Mutations in a minibinder against an Acinetobacter BLUF domain-containing protein

The target is a BLUF domain-containing protein from Acinetobacter.

Target sequence: MMFQLCYVSTSASSENEILMDLRDILGEARDFNVQHDITGVLYFADKYFFQCLEGDEDAIKILYEKLKNDKRHYELRNFQPKTIQTAHFSKWAMKYVNRSGDVHDYFKSLGLDGFQPYELKDEEIDHFLVKLYELNADQV

Starting binder sequence: HETNPEILRKKLEEIRIFAQDKIREYLEENPGASEDEKRKRVEKYLQNYRDNVADFIYLFPEWAKKQ

The two are predicted to dock like this:
């Protein structure tokens, strides 16, 4: 049994800093996650982050407290944590997905104007995770 | 504001060194782990390295063209 925590946040990075901050965030996340057997996905578009973390509950709770204190983002809001049988993103310490028209279209199908992760409902998360898993499944 | 190409080169080198150091540290700290456990852990660090390099190239494509 594994713990799953999804959350959204807003980038605090300036336009001049965002690419380097994103590079640093991904590297740091992968370093921590591989050492603690955490897997997950990060989607970034329009200044918003969406992240899913899967693994040991205690390890993820420690990580989430660190994320709350990271000054490169703010206004963190988590969705209802879940217990899952199998990791959705087991191949990645952190899968990175950049702005995608498929994500934009998914949010439009929910009646939202593009990627608006703060407006997602708990019941919509599983379908969104499937979308993120399928994006770049052929990762070229 | 433009990203300094030498800073990018140094960060990529740090990614490589980090992976090498973590693999070395893991093997030194876990001599009793089975060969299968060692192989799986080493592959995770190598996969992280490949993912970091790929993202680096994706985020800084103009720098990457210069190699």
């Amino acid at each position: 049994m594994m713990f799953q925590l999804c959350y959204v946040s807003t980038s605090a990075s300036s336009e001049n800093e965002i690419l380097m901050d994103l590079r640093d965030i991904l590297g740091e996340a992968r370093d921590f996650n591989v050492q603690h057997d955490i897997t997950g996905v990060l989607y970034f578009a329009d200044k918003y982050f969406f992240q899913c973390l899967e693994g040991d509950e205690d390890a993820i709770k420690i990580l989430y407290e660190k994320l709350k204190n990271d000054k490169r983002h703010y206004e963190l809001r988590n969705f209802q944590p879940k217990t899952i049988q199998t990791a959705h993103f087991s191949k990645w310490a952190m899968k990175y997905v950049n702005r995608s028209g498929d994500v934009h279209d998914y949010f439009k199908s929910l009646g939202l104007d593009g990627f608006q992760p703060y407006e997602l409902k708990d019941e919509e998360i599983d379908h969104f995770l499937v979308k993120l898993y399928e994006l770049n499944a052929d990762q070229v | 504001h433009e990203t300094n190409p030498e800073i990018l080169r140094k960060k990529l080198e740090e990614i490589r060194i980090f992976a090498q150091d973590k693999i070395r540290e893991y093997l030194e700290e876990n001599p009793g782990a089975s060969e299968d456990e060692k192989r799986k852990r080493v592959e995770k660090y190598l996969q992280n390295y490949r993912d970091n390099v790929a993202d680096f190239i994706y985020l800084f494509p103009e720098w990457a063209k210069k190699q």

All structures and changes in binding described here come from computation, and none has been measured.

1. The binder's Arg24, on its first helix, has no steady contact with the target. What happens with lysine in its place? Computed binding is essentially unchanged. Lysine makes no lasting contact either, so trading one positive side chain for another probably matters little here. The starting design remains the running best.

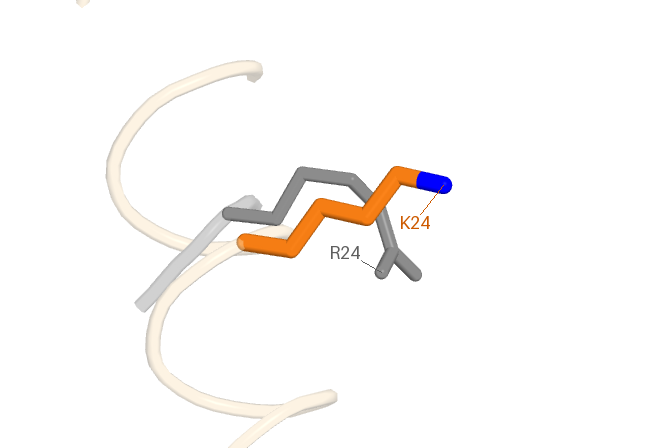
Lysine (orange) in place of binder Arg24 (gray), with no target residue, blue in these close-ups, near enough to be drawn. Each close-up shows one of several predicted models, with close polar atoms joined by dashes; the text goes by what most predictions agree on, which may be fewer bonds.

2. The binder's Phe18 rests on target Asp31, its Asn48 lies against target Arg30 and hydrogen-bonds to that residue's backbone, and its Leu59 meets target Leu22 and Arg23. What follows from histidine in place of Phe18, phenylalanine in place of Asn48 and valine in place of Leu59? The design ranks far worse and is set aside. No reliable bound arrangement emerges. Phenylalanine cannot supply asparagine's side-chain hydrogen bond, and the other mutations reduce nonpolar surface, so any of them could contribute.

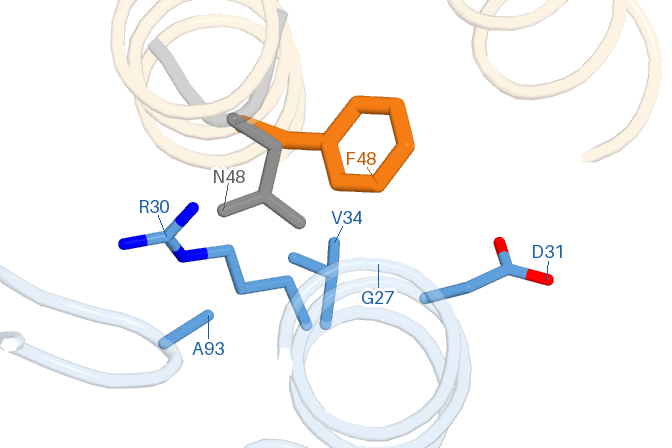
Phenylalanine in place of binder Asn48, with target Gly27, Arg30, Asp31, Val34 and Ala93.

3. On the binder's second helix, Phe56 lies against target Arg23. How does leucine in place of Phe56 fare? Computed binding goes down sharply, so phenylalanine stays. Leucine only grazes Arg23. Binder Phe18 and Lys22 gain contacts with target Gln35, but binder Asn48 loses its hydrogen bond, and some packing against target Val34 and Leu26 disappears. A broad, flat ring probably covers the arginine better than a smaller, branched side chain can.

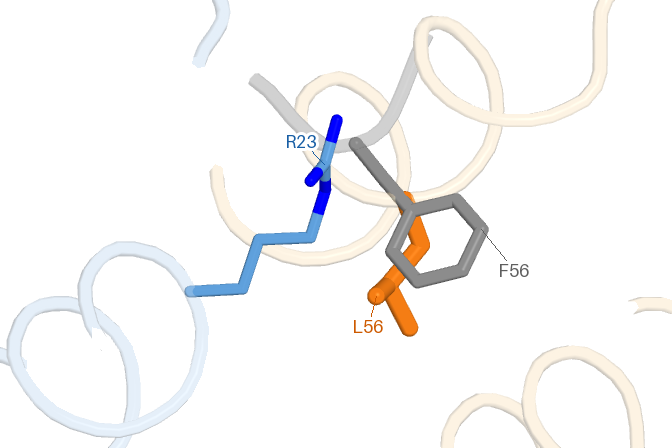
Leucine in place of binder Phe56, beside target Arg23.

4. His1, in the loop that begins the binder, holds no steady contact with the target. Does valine in place of His1 make a difference? The design ranks about the same, and the mutation is not kept. Valine just brushes target Asn16, and so light a touch from a chain end probably adds little.

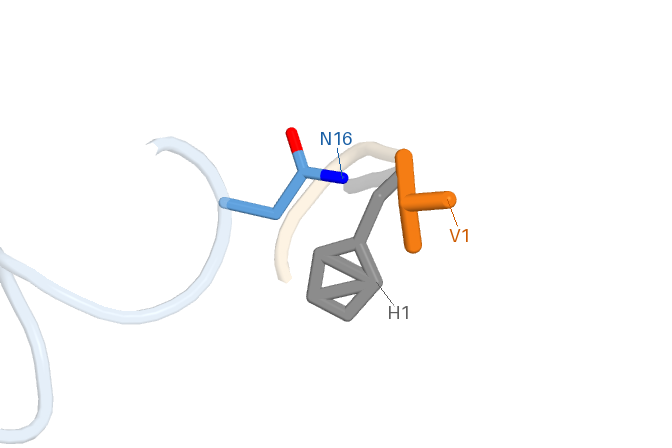
Valine in place of binder His1, near target Asn16.

5. The binder's Lys11 leans on target Met20, its Tyr58 touches and hydrogen-bonds to target Asn98, and its Leu59 sits against target Leu22 and Arg23. What is the effect of serine in place of Lys11, proline in place of Tyr58 and isoleucine in place of Leu59? The modelled interface improves, making this the running best. The binder shifts: Ser11 skims target Met20 and Arg23, Pro58 has no steady partner, and Ile59 nestles against target Leu22 and Tyr96. Binder Glu14 gains packing and a salt bridge with target Arg23, and binder Phe18 reaches target Gly27, while binder Asp55 and Phe60 leave target Leu26 and Met20, respectively. The new seating may explain the gain, but no single mutation can be credited.

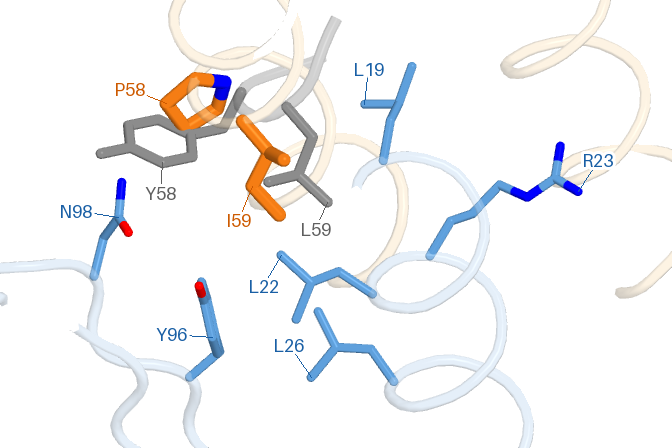
Isoleucine in place of binder Leu59 and proline in place of Tyr58, with target Leu19, Leu22, Arg23, Leu26, Tyr96 and Asn98.

6. The binder's Glu14 now pairs with target Arg23, its Asp55 pairs with target Arg30 and touches Tyr96, and its Phe56 covers target Leu19 and Arg23. What about arginine in place of Glu14, glutamate in place of Asp55 and tyrosine in place of Phe56? The predicted effect is strongly negative, and none is kept. The binder cannot be placed with confidence. Reversing the charge beside Arg23 is a plausible cause, though the longer acid and the added hydroxyl may also fit poorly.

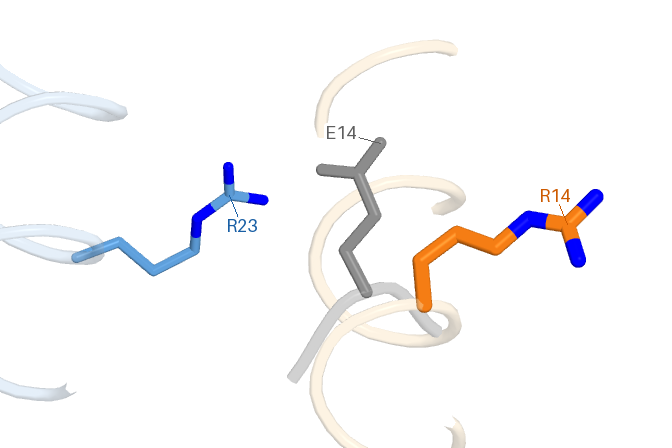
Arginine in place of binder Glu14, overlaid on the earlier pose beside target Arg23.

7. The binder's Phe18 lies over target Gly27 and Asp31, while its Lys44 and Tyr45 both touch target Val34, the lysine also forming a salt bridge with target Asp37. How does the design do with leucine in place of Phe18, histidine in place of Lys44 and lysine in place of Tyr45? It comes out far behind in the prediction and is dropped. There is no dependable pose to inspect, but removing the phenylalanine and tyrosine rings along with a charge pair could undo this end of the interface.

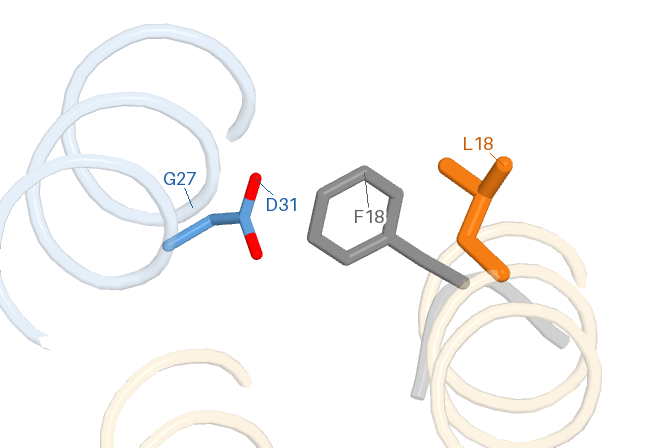
Leucine in place of binder Phe18, overlaid on the earlier pose with target Gly27 and Asp31.

8. Binder Glu14 lies along target Arg23 and forms a salt bridge with it. What does methionine in place of Glu14 do by itself? Computed binding goes down steeply, and glutamate is retained. Methionine finds no steady contact, and binder Ile15, Phe18 and Phe56 part from target Arg23, Gly27 and Leu19, respectively. Since methionine is similar in length but neutral, the negative charge probably helps hold the first helix in position.

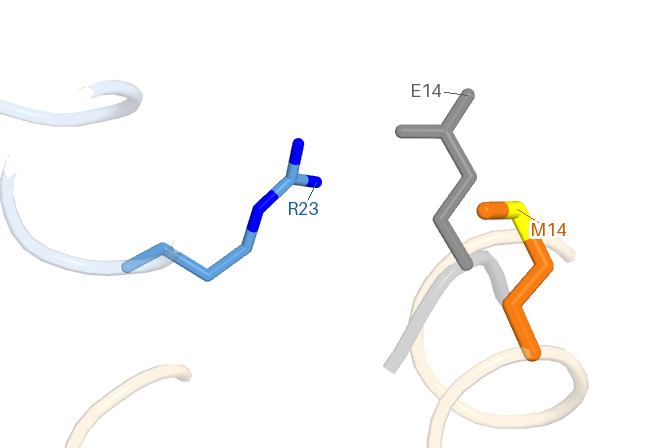
Methionine in place of binder Glu14, with target Arg23.

9. At the binder's tail, Gln67 lightly touches target Glu15 and Asn16. What comes of glutamate in place of Gln67? The design ranks much worse, leaving the running best as it was. Glu67 has no stable contact, and packing is lost between binder Glu14, Phe18 and Phe56 and target Arg23, Gly27 and Leu19, respectively. Repulsion from target Glu15 is possible, although the faint original contact hardly explains so large an effect.

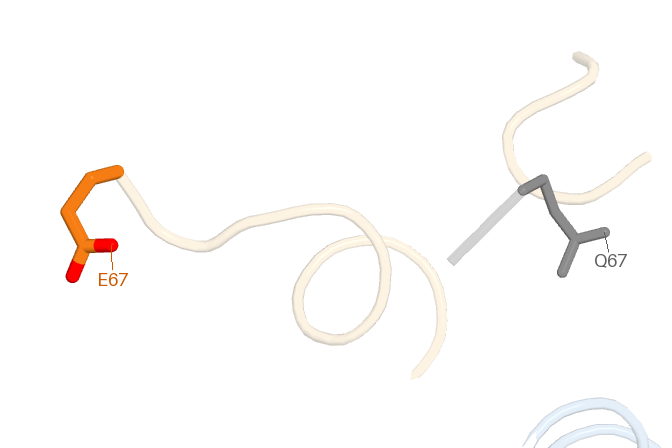
Glutamate in place of binder Gln67, with the old binder overlaid on the new pose and no target residue near enough to draw.

10. The binder's Asn48 hydrogen-bonds to the backbone of target Arg30, its Asp55 pairs with that arginine and touches target Tyr96, and its Gln67 grazes target Glu15 and Asn16. What results from tyrosine in place of Asn48, tryptophan in place of Asp55 and leucine in place of Gln67? The modelled interface deteriorates greatly, and the set is discarded. The binder's placement becomes uncertain. Bulky rings probably cannot stand in for the compact polar partners of Arg30, though the tail mutation may share the blame.

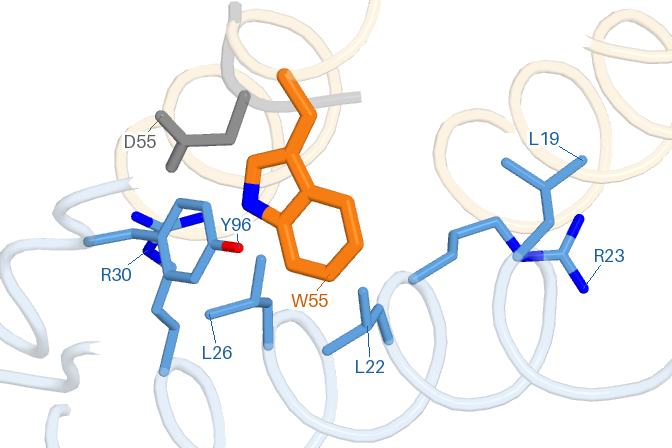
Tryptophan in place of binder Asp55, overlaid on the earlier pose with target Leu19, Leu22, Arg23, Leu26, Arg30 and Tyr96.

11. Lys65, late in the binder's second helix, has no regular partner on the target. How does arginine in place of Lys65 compare? The predicted effect is about neutral, so lysine stays. Arginine keeps the charge and likewise makes no steady contact, which probably leaves the interface undisturbed.

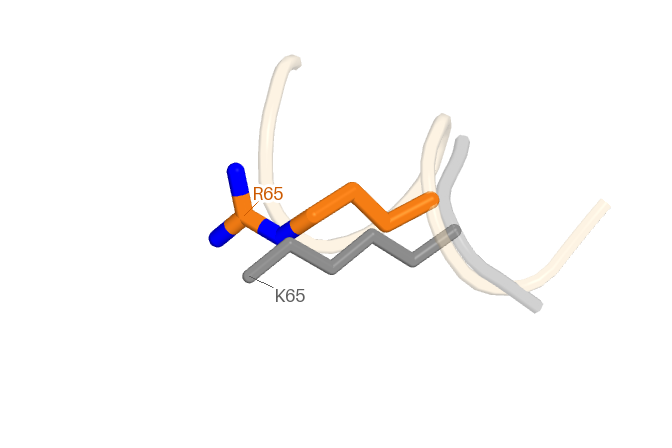
Arginine in place of binder Lys65, with no target residue close enough to show.

12. The binder's Ile15 touches target Arg23, and its Asp55 engages target Arg30 and Tyr96. Its Trp63 rests on target Leu19 and hydrogen-bonds to the backbone of target Glu15. What happens with tyrosine in place of Ile15, tryptophan in place of Asp55 and tyrosine in place of Trp63? Computed binding goes down a long way, and nothing is carried forward. No trustworthy pose results. Trp55 also appears in trial 10, which casts suspicion on losing the Arg30 salt bridge, but neither trial isolates it.

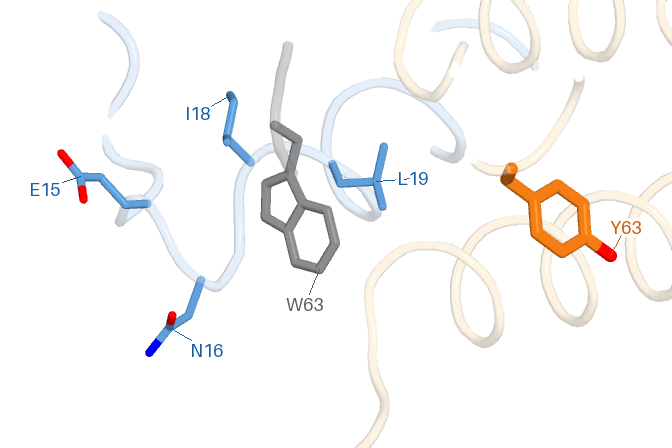
Tyrosine in place of binder Trp63, overlaid on the earlier pose with target Glu15, Asn16, Ile18 and Leu19.

13. Binder Phe60 presses against target Leu19. What is the result of arginine in place of Phe60? The variant comes out far behind in the prediction and is not kept. Arg60 has no settled contact. Binder Ser11 gains a hydrogen bond to target Arg23, but binder Glu14, Phe18 and Phe56 lose the same packing as in trial 9. A charged group that prefers water is probably a poor cover for a nonpolar leucine.

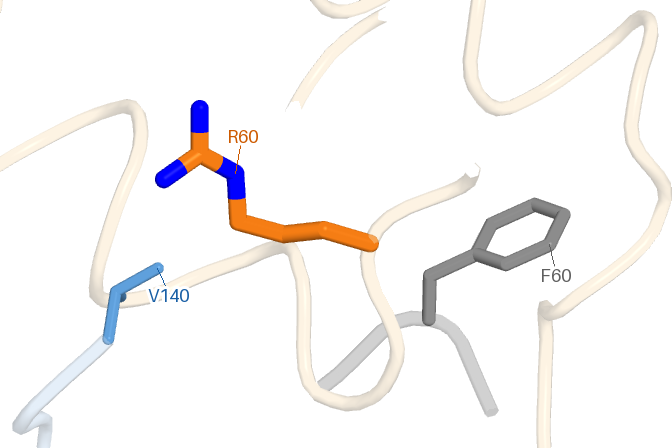
Arginine in place of binder Phe60, with the old binder overlaid on the new pose and target Val140 drawn.

14. Binder Asn52, on the second helix, hydrogen-bonds to target Arg30. What does serine in place of Asn52 bring? Computed binding goes up, and this becomes the running best. Serine keeps the hydrogen bond, and binder Ser11 gains one to target Arg23, although binder Glu14, Asp51 and Ile59 lose packing with target Arg23, Arg30 and Leu22, respectively. The shorter side chain may satisfy Arg30 with less crowding, but the contacts alone do not settle the reason.

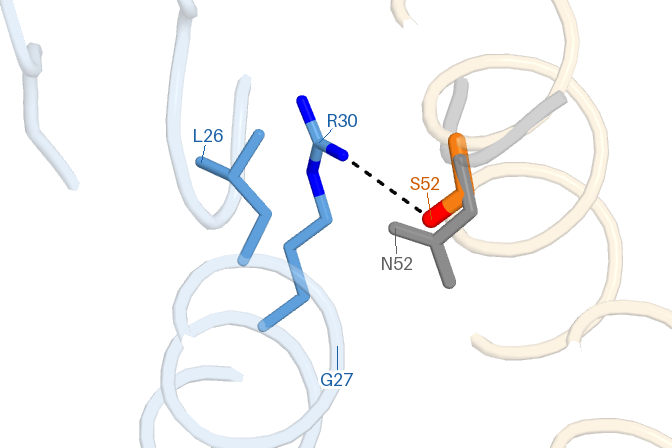
Serine in place of binder Asn52, with target Leu26, Gly27 and Arg30.

15. Binder Lys44 lies against target Val34 and forms a salt bridge with target Asp37. How does arginine in place of Lys44 perform? It comes out about level in the prediction, so the running best keeps lysine. Arginine preserves both interactions and adds a hydrogen bond to the Val34 backbone, while binder Ser11 settles against target Met20. Either long, positive side chain seems to serve, and extra contacts need not raise predicted affinity.

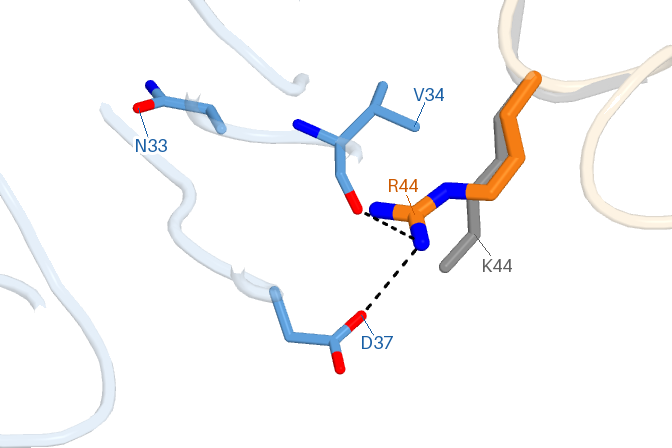
Arginine in place of binder Lys44, with target Asn33, Val34 and Asp37.

16. The binder's Lys22 forms a salt bridge with target Asp31, its Lys44 engages target Val34 and Asp37, and its Asp51 only brushes target Arg30 and Trp92. What follows from glutamate in place of Lys22, methionine in place of Lys44 and tyrosine in place of Asp51? The modelled interface deteriorates severely, and the mutations are dropped. The binder docks differently, with Glu22 pairing with target Arg99, Met44 against target Glu15 and Asn16, and Tyr51 skimming target Met20 and Arg23. Removing the positive partners of both target aspartates plausibly disfavors the previous pose, though the tyrosine may contribute.

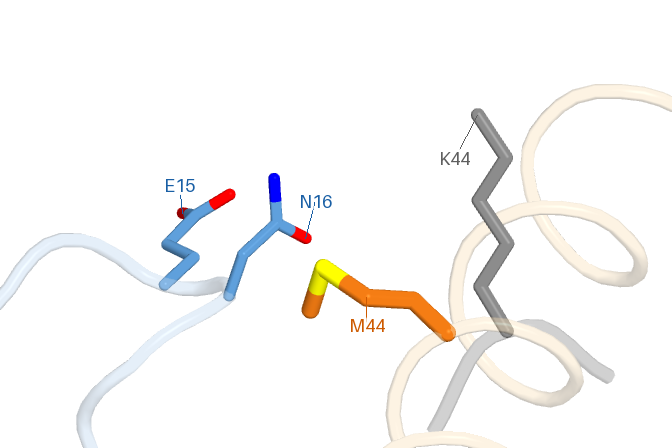
Methionine in place of binder Lys44, with the old binder overlaid on the new pose beside target Glu15 and Asn16.

17. Binder Ile59 fits against target Leu19 and Tyr96. What changes with tyrosine in place of Ile59? The predicted effect is large and negative, so isoleucine stays. Tyrosine still touches Leu19 but loses Tyr96, and binder Trp63 gives up its hydrogen bond to the backbone of target Glu15. The long ring is probably too bulky here and may displace the end of the helix.

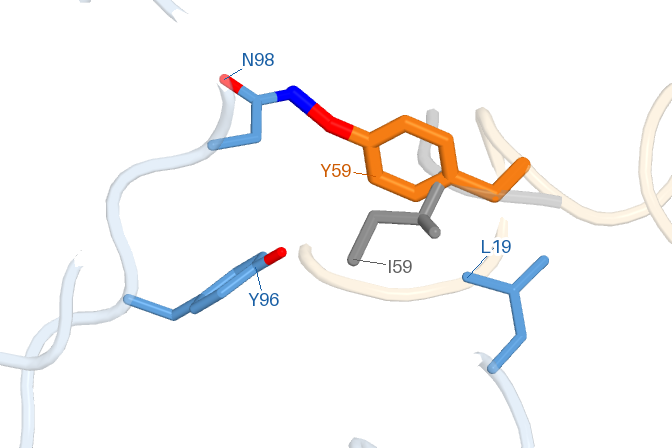
Tyrosine in place of binder Ile59, with target Leu19, Tyr96 and Asn98.

18. Pro58 sits within the binder's second helix without a steady target contact. What does serine in place of Pro58 do? The design ranks better and becomes the running best. Serine has no steady partner either, but neighboring Ile59 regains contact with target Leu22. Proline lacks the backbone NH used in helical hydrogen bonding, so replacing it may relax the helix and seat Ile59 better.

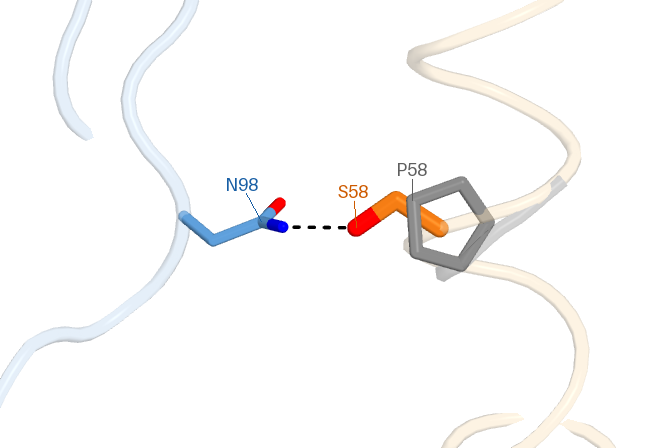
Serine in place of binder Pro58, near target Asn98.

The overall best is the design from trial 18, which comes out far ahead of the start in the prediction and has a confidently modelled interface. It carries serine in place of Lys11, Asn52 and Tyr58, and isoleucine in place of Leu59.

Final binder sequence: HETNPEILRKSLEEIRIFAQDKIREYLEENPGASEDEKRKRVEKYLQNYRDSVADFISIFPEWAKKQ

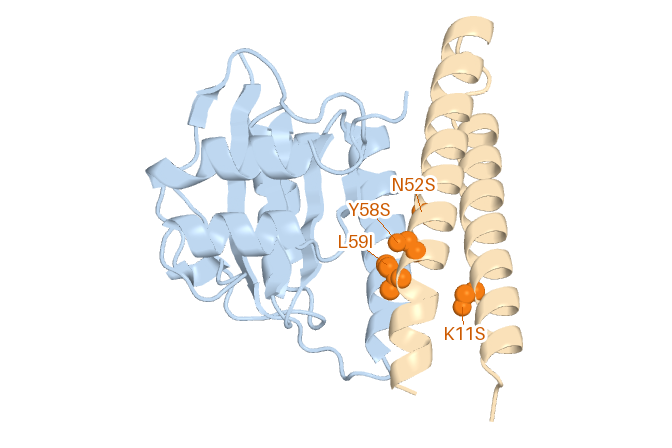
The whole final complex, with the target pale blue, the binder pale orange and side chains that differ from the start as orange spheres.

The predictions favor a binder that covers the target's Leu19, Leu22 and Tyr96 with nonpolar side chains. Binder Phe56, Phe60 and Trp63 gather around Leu19, the tryptophan also bonding to the backbone of target Glu15, while a medium-sized aliphatic residue, Ile59, spans the patch. Farther along, binder Phe18 covers target Gly27 and Asp31, and binder Arg41, Lys44 and Tyr45 surround target Val34.

They also favor matched charges. Target Arg23 takes an acid at binder position 14, with packing from binder Ile15 and Phe56. Target Arg30 takes the binder's compact polar Asn48, Ser52 and Asp55, though only position 52 is tested alone. Target Asp31 pairs with binder Lys22, and target Asp37 with lysine or arginine at binder position 44.

On the binder, the predictions argue against removing the charge at 14, shrinking the ring at 56 to leucine, enlarging 59 to tyrosine, or placing a positive charge at 60 or an acid at 67. Large rings at 48 and 55 and loss of the positive charges at 22 and 44 also look unfavorable, on the weaker evidence of combined mutations. At 58, serine is favored over proline, probably because the helix that carries the contacts needs a suitable shape too.